The target was the CRISPR-associated endoribonuclease Cas2 from a Planctomycetaceae bacterium.

Target sequence: MSVWIAAYDIADDKRRSRVASVLLRLGQRIQDSVFVLHLEPEDLPALRLELGAELARDDLFDLYPVDQRGHRSQWRWQRPIDEYNPVIDLD

Starting antibody Fv, numbered sequentially along each chain: VH: EVQLQQSGAELVKPGASVKLSCTASGFSSTEYFLHWVKQRPEQGLEWIGRIIFGYGITKYDPKFQGKATITADTSSNAAYLQLSSLTSEDTAVYFCARLEPKSNYWGQGTLVTVSS VL: DIVLTQSPASLAVSLGQRATISCRASESYDDGDDDFLHWYQQKPGQPPKLLIYRADTLASGIPTRFSGSGSRTDFTLTINPVEADDVATYYCQQDDILSSAFGGGTKLEIK

All structures and binding outcomes here were computed, and none was measured.

Under the first variant, light aspartate 96 to tyrosine, interaction with the target was predicted to be disfavoured. Asp96, in CDR-L3, had lain against the target's Arg25 and formed a salt bridge with it. Tyrosine could not supply that charge, which may explain the loss, but the variant gave no reliable pose to inspect.

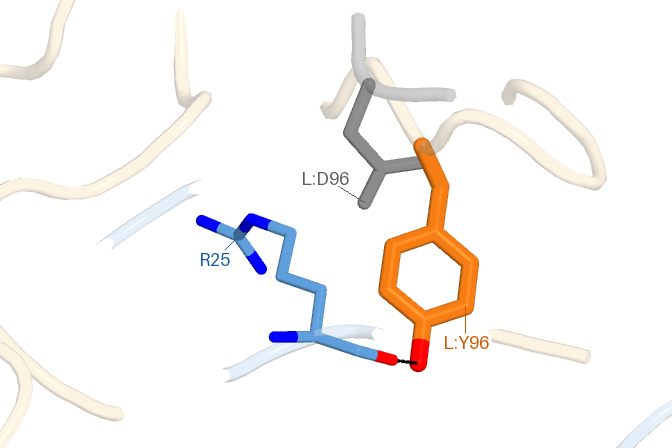
Light aspartate 96 to tyrosine beside target Arg25, with the old side chain gray, the new one orange and target residues blue. Here and below, any dashes link polar atoms that lie close in one sampled model; the text follows the consensus of the predictions, so the two can differ.

Heavy isoleucine 57 to valine was predicted to be about indistinguishable from the current lead. In CDR-H2, Ile57 had rested on target Glu42 and Pro45, while the shorter valine only grazed them. That packing apparently contributed little, and isoleucine stayed.

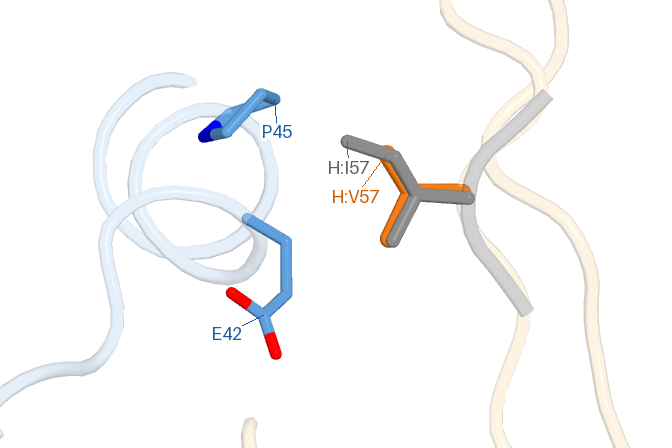
Heavy isoleucine 57 to valine, with target Glu42 and Pro45.

Modelled binding after heavy tyrosine 55 to tryptophan was reduced. The new CDR-H2 ring still covered target Pro45, but tyrosine's hydrogen bond to target Arg48 disappeared, as did the salt bridge between light Asp33 and target Arg25. That distant loss suggested the bulkier ring had shifted how the antibody sat.

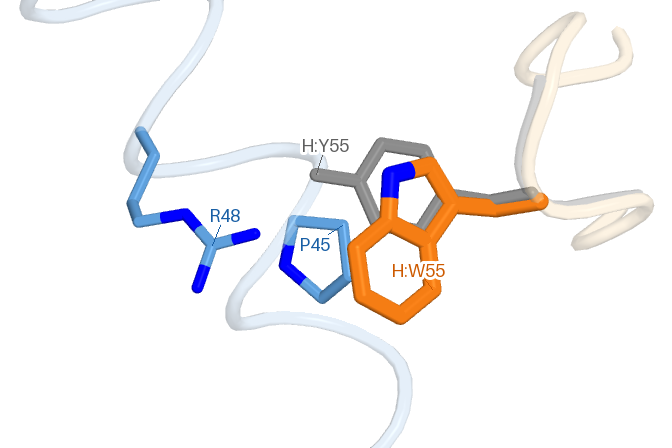
Heavy tyrosine 55 to tryptophan, with target Pro45 and Arg48.

The computed call for light phenylalanine 36 to leucine together with light isoleucine 97 to valine was a large loss. Phe36 in CDR-L1 had covered target Ser21, Val22 and Arg25, and Ile97 in CDR-L3 had met target Leu26. Shrinking both plausibly left too little nonpolar surface against that helix. No dependable pose emerged, and neither edit could be blamed individually.

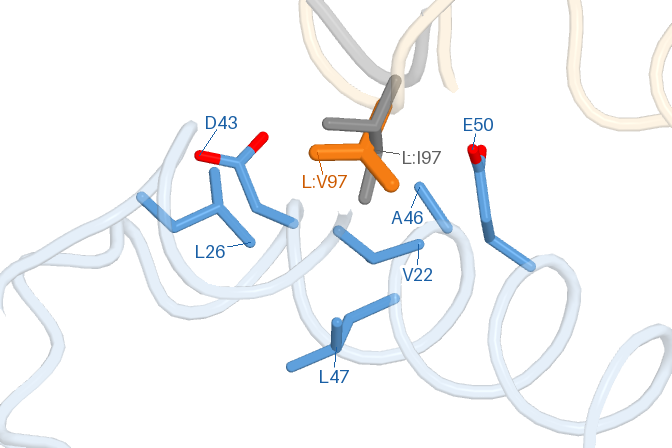
Light isoleucine 97 to valine, with target Val22, Leu26, Asp43, Ala46, Leu47 and Glu50.

With heavy tyrosine 55 to histidine, predicted interaction was essentially unaffected, and tyrosine was retained. Histidine kept the contact with target Pro45 and gave up the hydrogen bond to target Arg48. That bond therefore looked dispensable, making bulk the likelier explanation for the tryptophan result.

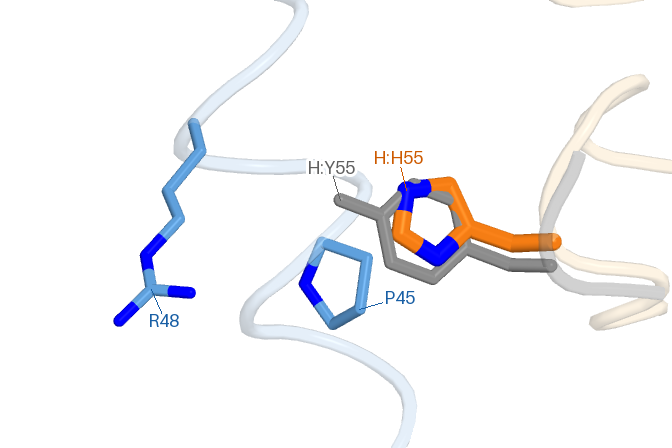
Heavy tyrosine 55 to histidine, with target Pro45 and Arg48.

Light glycine 32 to alanine was expected to bind about as tightly as the current lead. The added methyl turned a glancing CDR-L1 contact with target Ser21 into real packing. However, light Asp35 stopped packing against target Arg18, and light Phe36 lost target Val22. The changes may have cancelled, and glycine stayed.

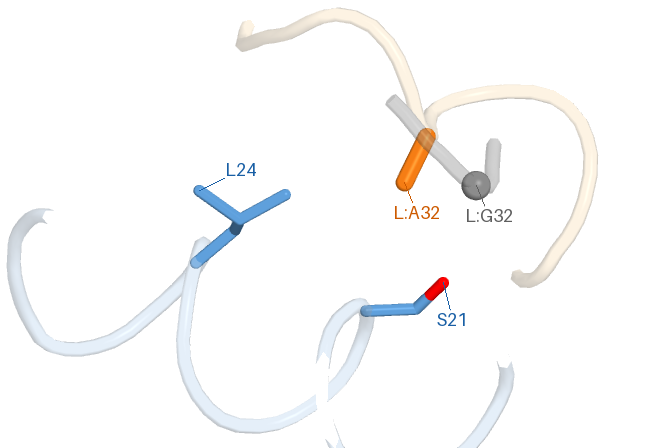
Light glycine 32 to alanine, with target Ser21 and Leu24.

After heavy isoleucine 52 to phenylalanine plus light glutamine 94 to lysine, predicted binding fell sharply. Ile52 in CDR-H2 had fitted against target Pro45 and Ala46, while Gln94 in CDR-L3 had just reached target Arg25. A large ring might have crowded the first site, and lysine might have repelled the arginine at the second. The pose was too uncertain to show either, and the edits' effects could not be separated.

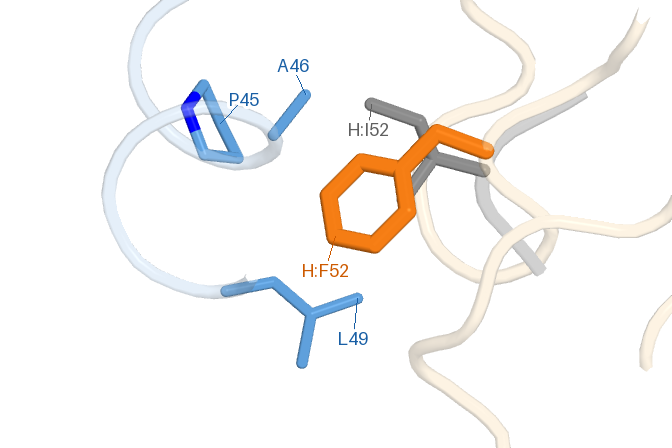
Heavy isoleucine 52 to phenylalanine, with target Pro45, Ala46 and Leu49.

For heavy isoleucine 52 to arginine alone, the computed call was a large loss. Again the complex could not be placed with confidence. Target Pro45 and Ala46 offered a small nonpolar surface, which probably suited a compact hydrocarbon far better than a long, charged side chain.

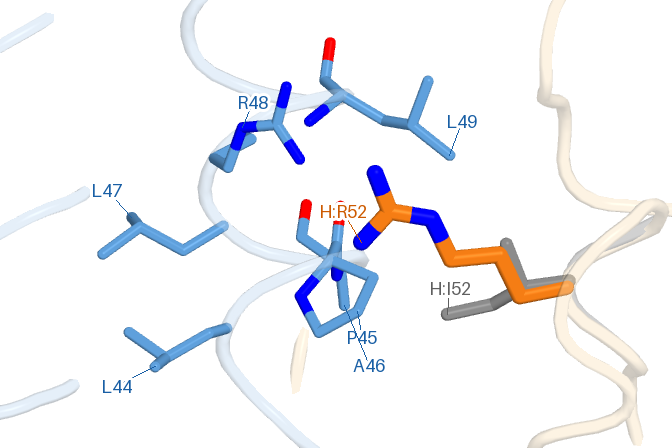
Heavy isoleucine 52 to arginine, laid onto the current lead's pose, with target residues Leu44 through Leu49.

Under light glutamine 94 to aspartate, interaction was predicted to be favoured, and this variant became the current lead. Where glutamine had only brushed target Arg25, aspartate formed a salt bridge, the likely source of the gain. Light Asp96 kept its own bridge to that arginine but no longer packed against it, and light Leu98 picked up a contact with target Asp43.

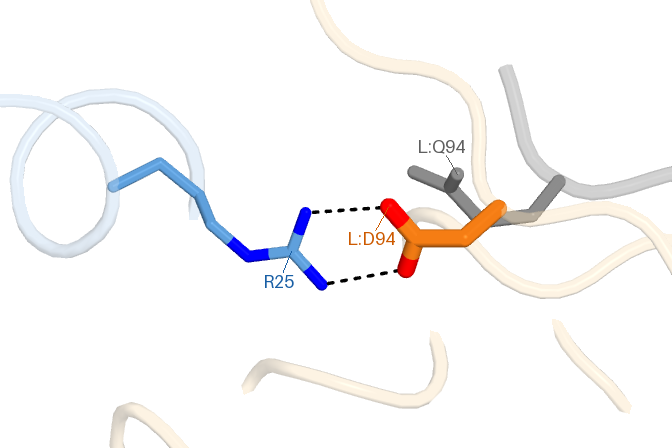
Light glutamine 94 to aspartate, with target Arg25.

Light arginine 54 to tryptophan combined with light aspartate 96 to phenylalanine was modelled as tighter than the current lead, and both edits were carried forward. Arg54 in CDR-L2 had bridged to target Glu54 but also sat against the like-charged target Arg18. Tryptophan gave up the bridge, removed the charge conflict and still lay against Arg18.

Phe96 traded its predecessor's salt bridge for packing across target Val22, Arg25 and Leu26, while light Ile97 lost its contact with Leu26. Why might a ring have worked here when tyrosine had not? Light Asp94 now supplied a charge partner for target Arg25, perhaps freeing position 96 to be nonpolar. The absence of a hydroxyl could also have mattered, or Trp54 could have provided the gain.

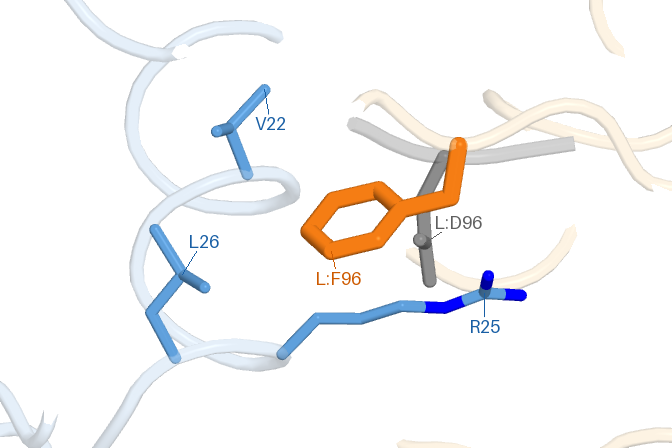
Light aspartate 96 to phenylalanine, with target Val22, Arg25 and Leu26.

Predicted binding after light aspartate 35 to threonine with light isoleucine 97 to leucine was much reduced. In CDR-L1, Thr35 still contacted target Arg18 and Ser21 and gained a backbone hydrogen bond to Arg18. It lost aspartate's hydrogen bond to Ser21, though, along with a negative charge near the arginine. Ile97 had been lying against target Ala46, Leu47 and Glu50, and leucine no longer reached Glu50. Either edit, or both, could have been responsible.

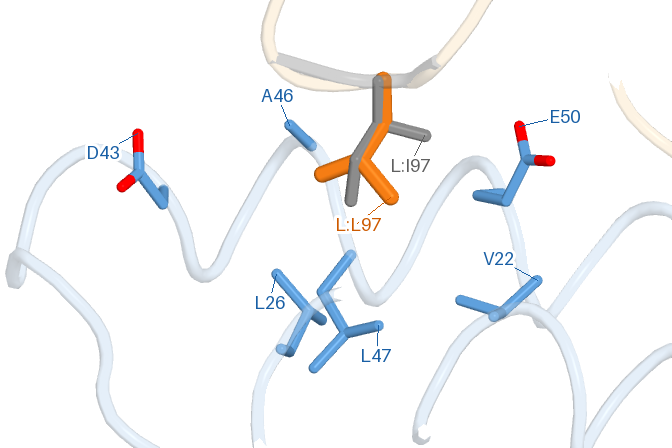
Light isoleucine 97 to leucine, with target Val22, Leu26, Asp43, Ala46, Leu47 and Glu50.

The computed call on light aspartate 30 to serine with light phenylalanine 96 to alanine was a large loss. Position 30 in CDR-L1 made no consistent target contact with either side chain. Ala96 lost target Val22 and Leu26 and scarcely reached target Arg25. Light Ile97 regained Leu26, but light Leu98 lost target Asp43. The missing ring was the more obvious cause, although an effect of removing Asp30's charge could not be excluded.

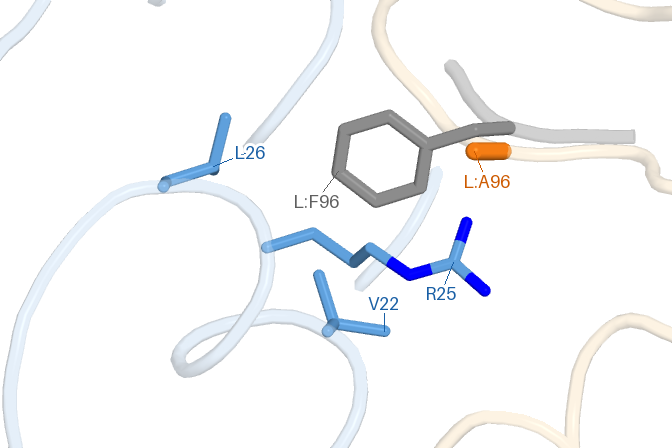
Light phenylalanine 96 to alanine, with target Val22, Arg25 and Leu26.

Under light isoleucine 97 to phenylalanine, modelled interaction was about unchanged, so isoleucine remained. The ring kept target Ala46, Leu47 and Glu50 and added target Val22 and Leu26, while heavy Ile52 lost target Pro45. There seemed to be room here, but filling it may have cost contact elsewhere.

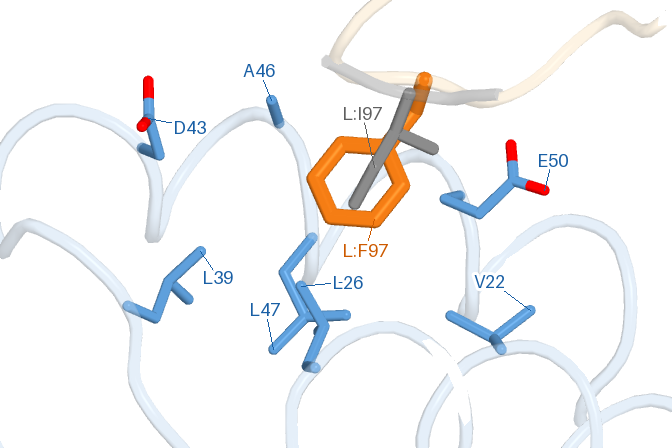
Light isoleucine 97 to phenylalanine, with target Val22, Leu26, Leu39, Asp43, Ala46, Leu47 and Glu50.

Heavy isoleucine 52 to histidine alongside heavy lysine 59 to arginine was predicted to be far looser than the current lead. Arg59 in CDR-H2 preserved lysine's salt bridge to target Asp43, whereas His52 kept target Pro45 but lost target Ala46. Given the earlier variants at position 52, histidine was the stronger suspect, though it was not tested alone.

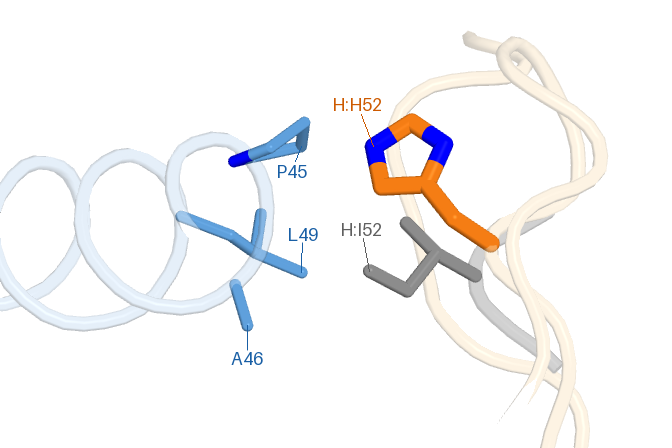
Heavy isoleucine 52 to histidine, with target Pro45, Ala46 and Leu49.

Heavy isoleucine 57 to valine was then tried on the current lead, and predicted binding improved, so the edit was kept. Isoleucine had by now been packing only against target Pro45, and valine lightly touched both Pro45 and target Glu42. These contacts did not explain the gain. Since the same edit had been neutral earlier, its effect may have depended on the intervening light chain edits.

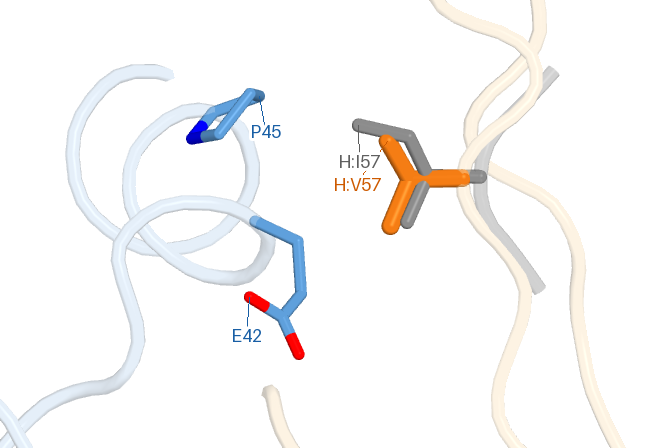
Heavy isoleucine 57 to valine, with target Glu42 and Pro45.

That variant was the best overall, carrying heavy Val57 and light Trp54, Asp94 and Phe96. Its interface was confidently modelled, and its predicted binding was far better than the starting design's.

Final sequence: VH: EVQLQQSGAELVKPGASVKLSCTASGFSSTEYFLHWVKQRPEQGLEWIGRIIFGYGVTKYDPKFQGKATITADTSSNAAYLQLSSLTSEDTAVYFCARLEPKSNYWGQGTLVTVSS VL: DIVLTQSPASLAVSLGQRATISCRASESYDDGDDDFLHWYQQKPGQPPKLLIYWADTLASGIPTRFSGSGSRTDFTLTINPVEADDVATYYCQDDFILSSAFGGGTKLEIK

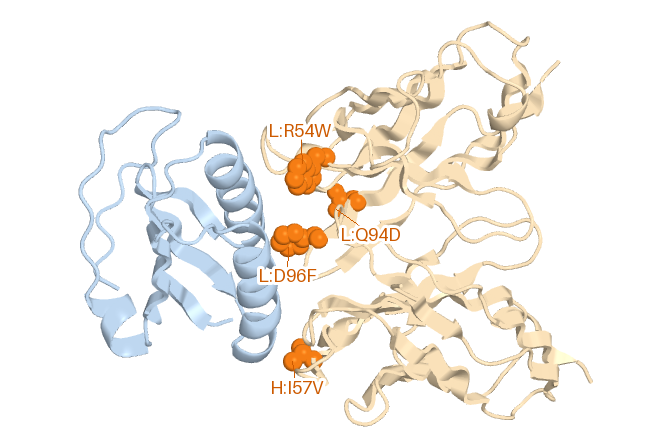
The whole final complex, with the target pale blue, the binder pale orange and side chains that differ from the start as orange spheres.

Overall, the predictions favoured surrounding target Arg25 with both acids and rings: light Asp33 and Asp94 for salt bridges, and light Tyr29, Phe36 and Phe96 for packing, with the phenylalanines also covering target Val22. Near target Arg18 and Ser21, the favoured design had a neutral aromatic at light 54 and a hydrogen-bonding aspartate at light 35.

On the target's other helical stretch, the predictions favoured compact, nonpolar heavy Ile52 against Pro45 and Ala46, with a small valine at heavy 57. Heavy 55 accepted tyrosine or histidine, and light 97 accepted isoleucine or phenylalanine. Heavy Phe33 covered target Ala46 and Leu49, and heavy Lys59 paired with target Asp43.

The predictions argued against arginine at heavy 52, tryptophan at heavy 55, and tyrosine at light 96 in the starting background. More tentatively, because the evidence came from paired edits, they also discouraged rings at heavy 52, a positive charge at light 94, shrinking light Phe36 or Phe96, and replacing light Asp35 or putting valine or leucine at light 97.